# Changes to a nanobody against a DUF1064 protein

The target is a DUF1064 domain-containing protein from Planctomycetia.

Target sequence: MNATEKRFEQNVLWTLKAAGEVKSWRYEAVKFRLANNTFYTPDFMVNRADGLVEFVDVKGSGGWEQHTRIKIKVCAEQYPEFVFAGYTEARGSRNRGEFNREEF

Starting nanobody (VHH), numbered sequentially: QVQLQESGGGLVQSGGSLRLSCAASRNISELYTVGWYRQAPGNQRELVASIYGADDTYYVDSVKGRFTISRDIAENTVYLQMNSLNPEDTAVYYCKGAKVRSFNINYYWGKGTQVTVSS

Backbone model:
Amino acid sequence: MNATEKRFEQNVLWTLKAAGEVKSWRYEAVKFRLANNTFYTPDFMVNRADGLVEFVDVKGSGGWEQHTRIKIKVCAEQYPEFVFAGYTEARGSRNRGEFNREEF
Amino acid sequence: QVQLQESGGGLVQSGGSLRLSCAASRNISELYTVGWYRQAPGNQRELVASIYGADDTYYVDSVKGRFTISRDIAENTVYLQMNSLNPEDTAVYYCKGAKVRSFNINYYWGKGTQVTVSS
């Protein structure tokens, strides 16, 4: 788990748990096969309080690789029973540990 | 809009103690996480301690056993008790609150309070 993912866990997941929106999570718990030799491993599997399972990918302020975004979109279409979200860390030293959510 | 104000900073000798307060302009229970951060000159702002909800806490290794974060909902305030201070603890200390709305988090910073630890 890298430093950005650790800040996400500390600042987002624990906060969402405290707010009663998240029950638990696991780091890199699932690997999706999208096609022959094509895989996607979300950073977190999140058990939501509403009963849905959400898969989360976390990115630093440098943004997303184009192929990663494509893989998430493919997963979201193949598995409509799950929620797929991406979080991007905000730019600037004062905003370190703050994340913006995008749902796929 | 929530506003946060720190107080309790000042000058203290090495080995001494200070208690920082972070007072909220609105009900602090709406801030599901409150954290204390510090920034020394020339350094990045770093997390020192967090409280999640009523009593789940996190501390950076350099302050474990010396600092205690706590929340008093009735007084609308979060505290940082700082014991066994050393000159390396000298920094501006900031409190930061997090409010949740449907998996989105809004953040609120205080203006900071100076802590200076002399040898």

All structures and shifts in binding are computed predictions, unconfirmed by measurement.

## S102N and N104I

With S102N and N104I in the binder's CDR3, the predicted interaction is essentially undisturbed. Position 102 keeps its hydrogen bond to target E21, plausibly because it bonds through its backbone. Binder N104 only grazes target R101, and I104 finds no lasting partner. The starting nanobody remains the parent, the best design so far, on which the next changes are made.

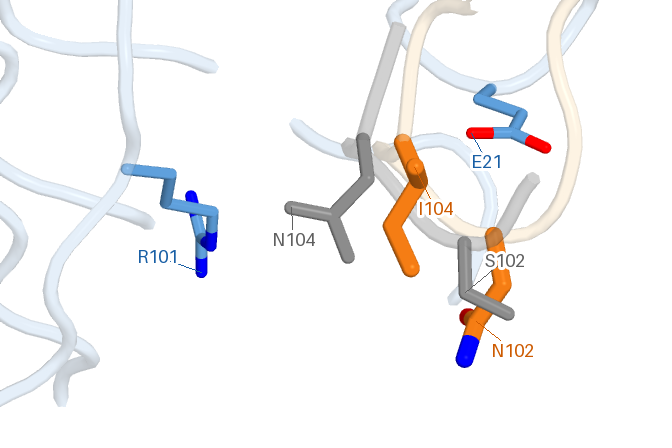
S102N and N104I near target E21 and R101, with old side chains gray, new ones orange and target residues blue. The close-ups each come from a single predicted structure, whose polar contacts are dashed; the text counts only contacts that most of the models share.

## Y58F and A98I

For Y58F in CDR2 and A98I in CDR3, the computed verdict is a gain. Removing the hydroxyl at position 58 costs a hydrogen bond to target Q10, and the ring scarcely reaches that residue. The larger I98 rests against N11 and T15 on a target helix that alanine only brushes. Elsewhere, binder F103 gains contact with target V22, and binder Y107 bonds to the backbone of target F99. Neither change can be credited alone, and both are carried forward.

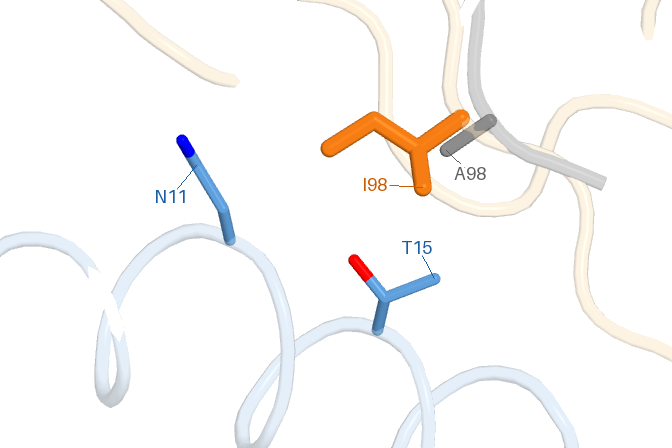
A98I beside target N11 and T15.

## Y32P

When Y32P is tried in CDR1, modelled binding rises. Tyrosine lies against target A18 and A19, and proline keeps both contacts while adding T15. Its compact ring may fit this stretch of helix more closely, and its restricted backbone may steady the loop. This design becomes the parent.

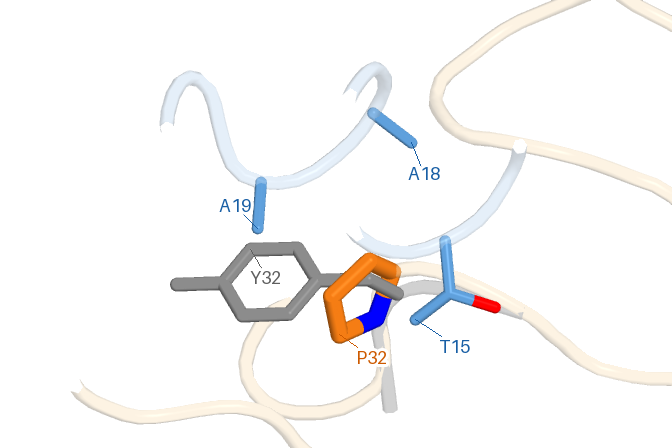
Y32P beside target T15, A18 and A19.

## I98A

The reversion I98A leaves the predicted interaction about as it was. Alanine gives up the packing against target N11 and most of that against T15, but binder F58 settles onto target Q10, and binder V100 onto target A19 and E21. These adjustments may compensate, and isoleucine appears dispensable in this background. The parent keeps I98.

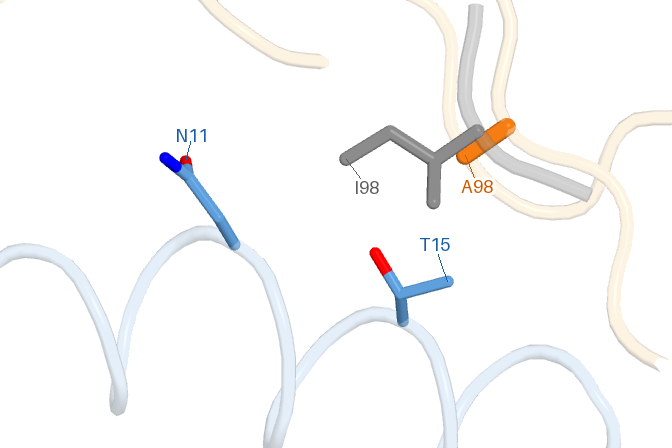
I98A beside target N11 and T15.

## Y107R

For Y107R in CDR3, the computed verdict is a large loss. Like tyrosine, arginine lies against target E98 and bonds to the backbone of target F99, so its own contacts do not explain the result. Binder P32, K96 and I98 each lose some packing. One possibility is that a flexible, positive side chain is poorly accommodated near the target loop bearing R94 and R96, despite the acidic E98. The change is discarded.

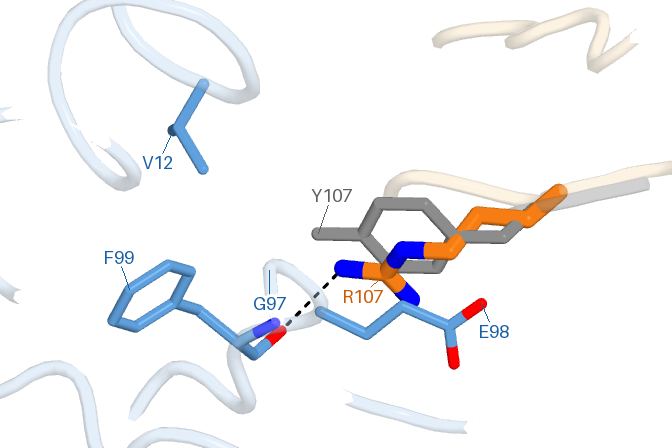
Y107R among target V12, G97, E98 and F99.

## T33Q and Y107A

With T33Q in CDR1 and Y107A in CDR3, modelled binding drops sharply. Glutamine preserves threonine's hydrogen bond and packing with target T15. Alanine hardly reaches target E98 and loses the bond to target F99, while the binder's framework residue W109 loses its bond to E98. The visible damage centres on position 107, although the longer Q33 may also contribute. Neither change is kept.

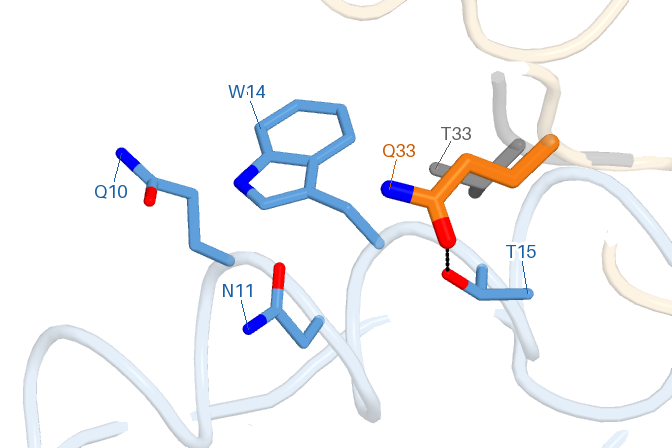
T33Q among target Q10, N11, W14 and T15.

## G53Q and F58L

Due to G53Q and F58L in CDR2, the predicted interaction is severely undermined. Q53 gains packing against target A18 and L58 against target Q10, while binder Y52 loses its packing on Q10. These contacts hardly account for so large a loss. Glycine may permit a loop shape that glutamine resists, or position 58 may need an aromatic ring. The parent is retained.

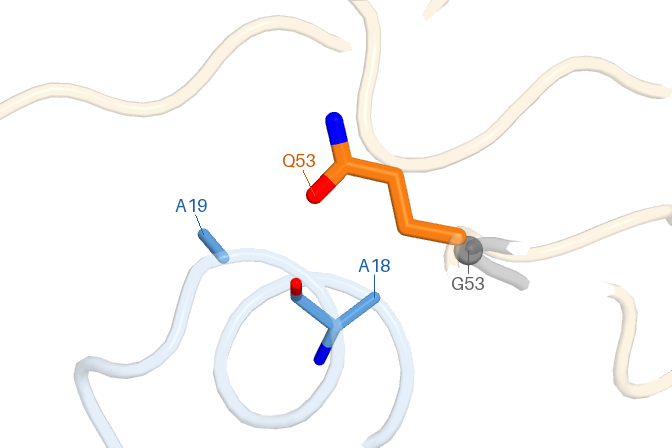
G53Q beside target A18 and A19.

## E30S and P32Y

For E30S and the reversion P32Y, both in CDR1, the computed verdict is a loss. Position 30 has no persistent contact with the target in either form. Tyrosine at 32 again touches target A18 and A19 but misses T15. This mirrors the earlier gain from Y32P alone, which makes the removal of proline the likelier cause. The parent keeps E30 and P32.

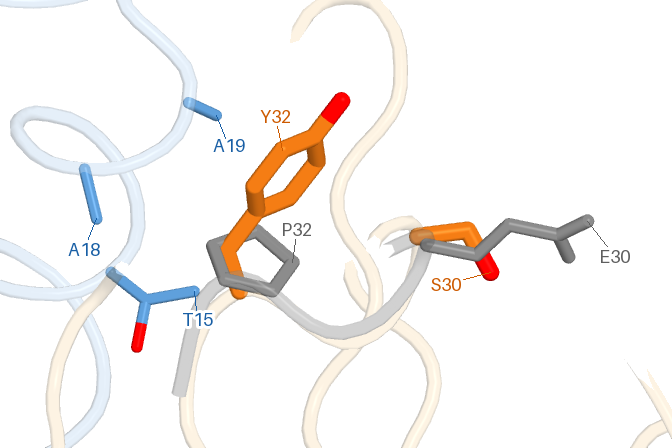
P32Y and E30S, shown with target T15, A18 and A19.

## S102N and I105F

When S102N and I105F are tried in CDR3, modelled binding rises. The parent's I105 touches only target V12, whereas phenylalanine spans V12, T15 and L16, a largely nonpolar patch suited to a broad ring. N102 keeps the existing backbone bond to target E21. Because S102N also appears in an earlier neutral design, F105 is the more probable source of the gain, though it is not tested alone. Both changes enter the parent.

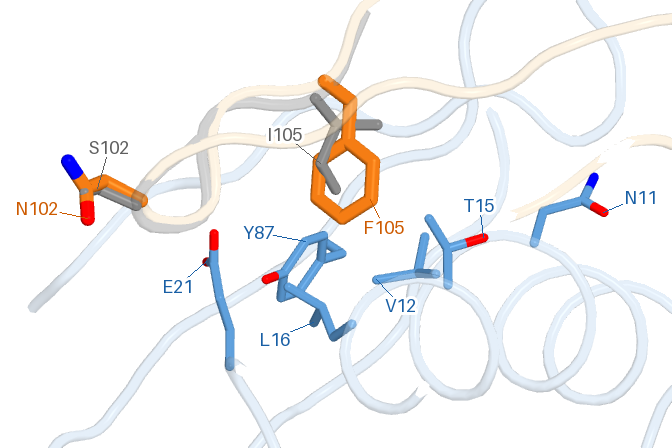
I105F and S102N with target N11, V12, T15, L16, E21 and Y87.

## K96P

Due to K96P at the base of CDR3, the predicted interaction is greatly weakened. Lysine lies against target E98 and forms a salt bridge with it, whereas proline makes no stable contact. The disturbance extends to CDR1, where P32 loses target T15 and A19, and T33 loses its hydrogen bond to T15. This spread suggests that proline, which lacks a backbone amide hydrogen, distorts the strand supporting the loop. K96 stays.

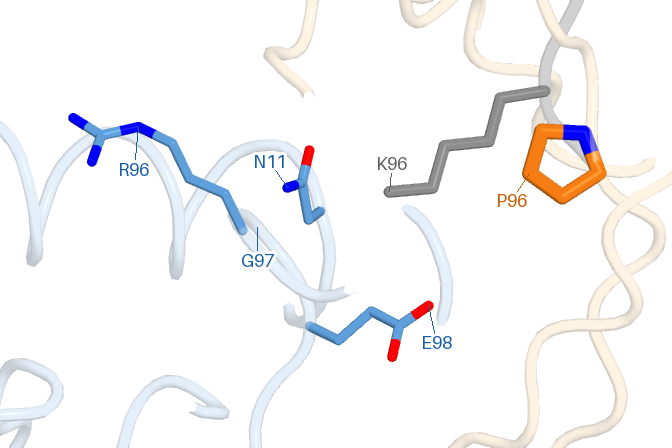
K96P near target N11, R96, G97 and E98.

## Y107N

For Y107N, the computed verdict is neutral. Asparagine still rests on target E98 but loses the bond to the backbone of target F99, so neither that bond nor an aromatic ring seems essential here. Binder K96 also loses its salt bridge to target E98 without evident cost, which suggests that the K96P penalty involves more than charge. The parent keeps Y107.

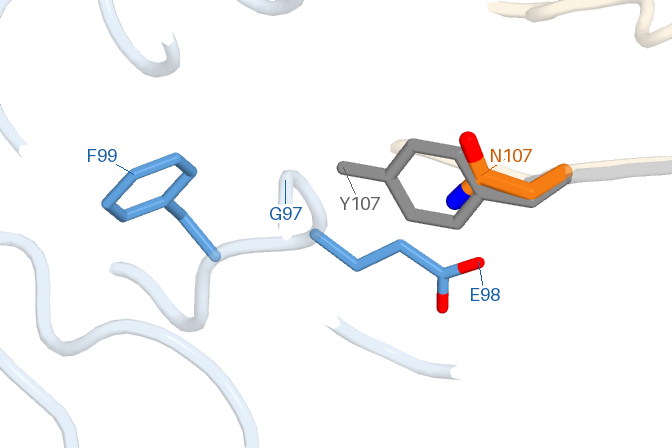
Y107N beside target G97, E98 and F99.

## F103L and N106D

With F103L and N106D in CDR3, modelled binding drops. Phenylalanine sits among target L16, V22, R48 and R101, where a ring can meet both aliphatic groups and arginine side chains. Leucine reaches only target L16 and R101, and the backbone bonds from binder positions 102 and 103 to target E21 disappear. Position 106 has no steady contact in either form, so the lost ring is the likelier cause, though the added charge may matter. Both changes are discarded.

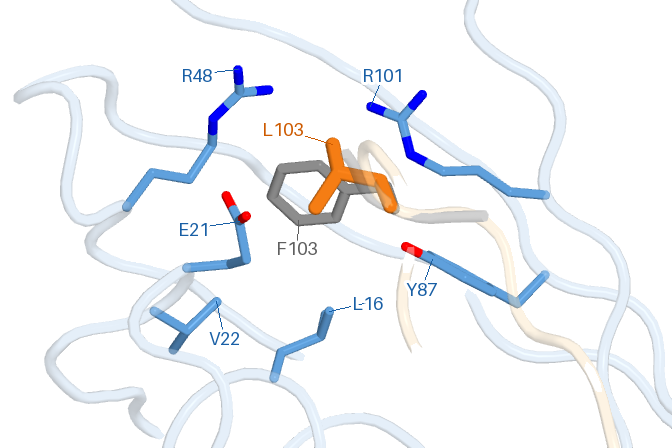
F103L among target L16, E21, V22, R48, Y87 and R101.

## F58Y and R101Q

After F58Y in CDR2 and R101Q in CDR3, the predicted interaction is largely undisturbed. Either ring at position 58 lies against target Q10, and binder position 101 only skims target E21 as arginine or glutamine. Binder W109 regains its hydrogen bond to target E98 without a net benefit. The hydroxyl at 58 appears to matter little here, and the parent stands.

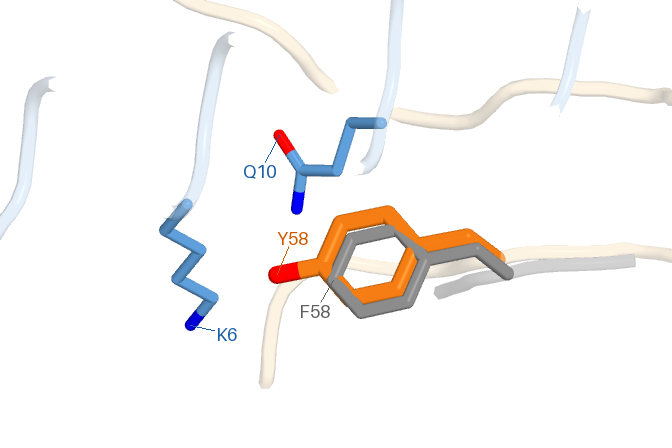
F58Y beside target K6 and Q10.

## I98T and F105L

For I98T and F105L in CDR3, the computed verdict is a loss. T98 keeps target T15 but loses N11, and L105 keeps target V12 and T15 but loses L16. Both changes thus cover less of the helix, and binder V100 shifts from target T15 to A19. The earlier tolerance of alanine at 98 points toward F105L without isolating it. Neither is kept.

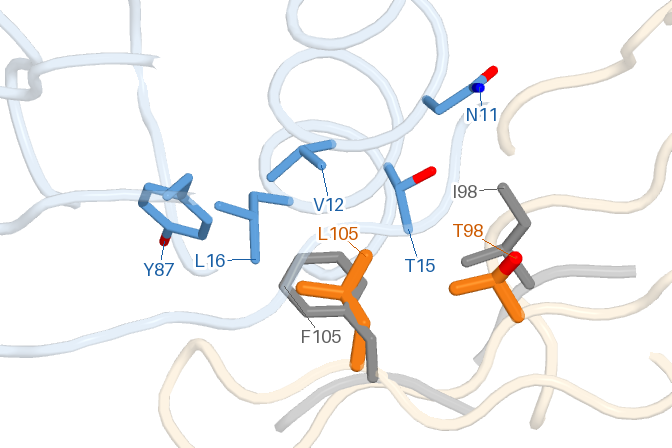
F105L and I98T with target N11, V12, T15, L16 and Y87.

## T33L and D56M

When T33L in CDR1 is tried with D56M in CDR2, modelled binding falls. Leucine still touches target T15 but has no hydroxyl with which to bond to it, and binder V100 also loses contact with T15. Methionine lies against target W14, as aspartate does. The missing hydrogen bond is a plausible cause, although the loss of charge at 56 cannot be excluded. The parent is retained.

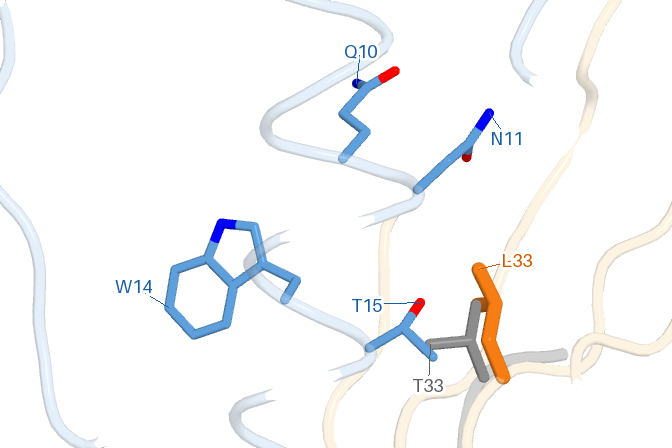
T33L among target Q10, N11, W14 and T15.

## D56N and F105L

Due to D56N and F105L, the predicted interaction is undermined. N56 makes only glancing contact with target W14, and L105 again falls short of target L16. Both designs containing F105L lose that contact and fare worse, which supports a preference for phenylalanine, though each carries a second change. The parent keeps D56 and F105.

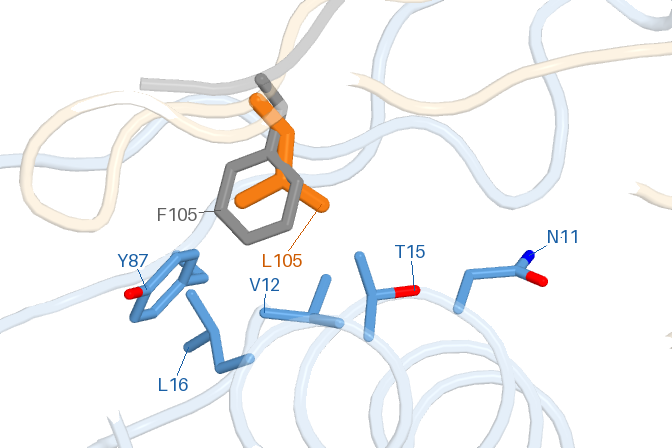
F105L among target N11, V12, T15, L16 and Y87.

## F58Y and I98K

For F58Y and I98K, the computed verdict is a loss. Y58 preserves the packing against target Q10. K98 stays on target T15 and forms hydrogen bonds to the side chain and backbone of target N11, but binder V100 loses target T15 and L16. Since F58Y is tolerated in an earlier pair, lysine is the likelier cause. Its new bonds may not repay the lost packing and the cost of partly burying a charge. Neither change is kept.

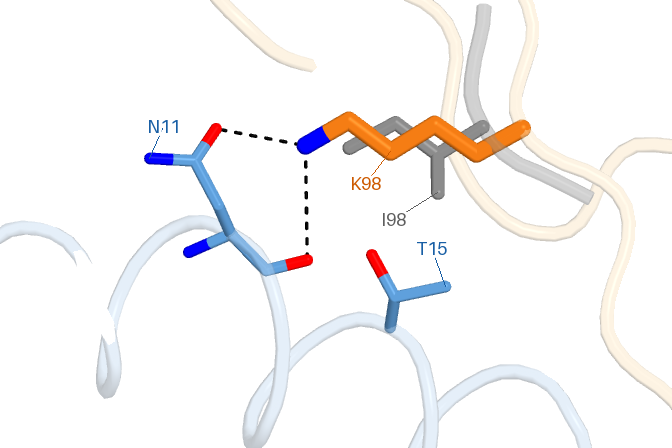
I98K beside target N11 and T15.

## Y32P, Y58F, A98I, S102N and I105F together

The best design overall carries these five changes. It is predicted to bind far better than the starting nanobody, and its interface is modelled with confidence.

Final sequence: QVQLQESGGGLVQSGGSLRLSCAASRNISELPTVGWYRQAPGNQRELVASIYGADDTFYVDSVKGRFTISRDIAENTVYLQMNSLNPEDTAVYYCKGIKVRNFNFNYYWGKGTQVTVSS

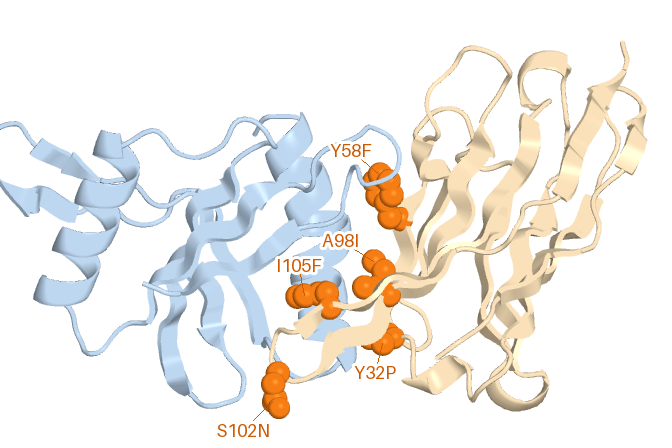
The final complex, with the target pale blue, the binder pale orange and side chains that differ from the start as orange spheres.

The predictions favor a binder that covers the target helix from Q10 to A19 with closely fitting, mostly nonpolar side chains. Binder P32, T33, I98, V100 and F105 all converge on target T15. Proline at 32 has the most direct support. Paired changes also favor phenylalanine at 105, reaching target L16, and at 103, where it sits among target L16, V22, R48 and R101 while the binder's backbone bonds to target E21. More tentatively, they favor a small hydrogen-bonding threonine at 33, glycine at 53 and aspartate at 56. Binder Y52, against target Q10 and W14, and Q44, bonded to target R96, belong to the interface but, like V100, are never varied.

The binder has more latitude at 58, which accepts phenylalanine or tyrosine, at 98, which accepts isoleucine or alanine, and at 107, which accepts tyrosine or asparagine. The predictions disfavor proline in place of K96, arginine at 107 and, less certainly, lysine at 98 or leucine in place of the rings at 103 and 105.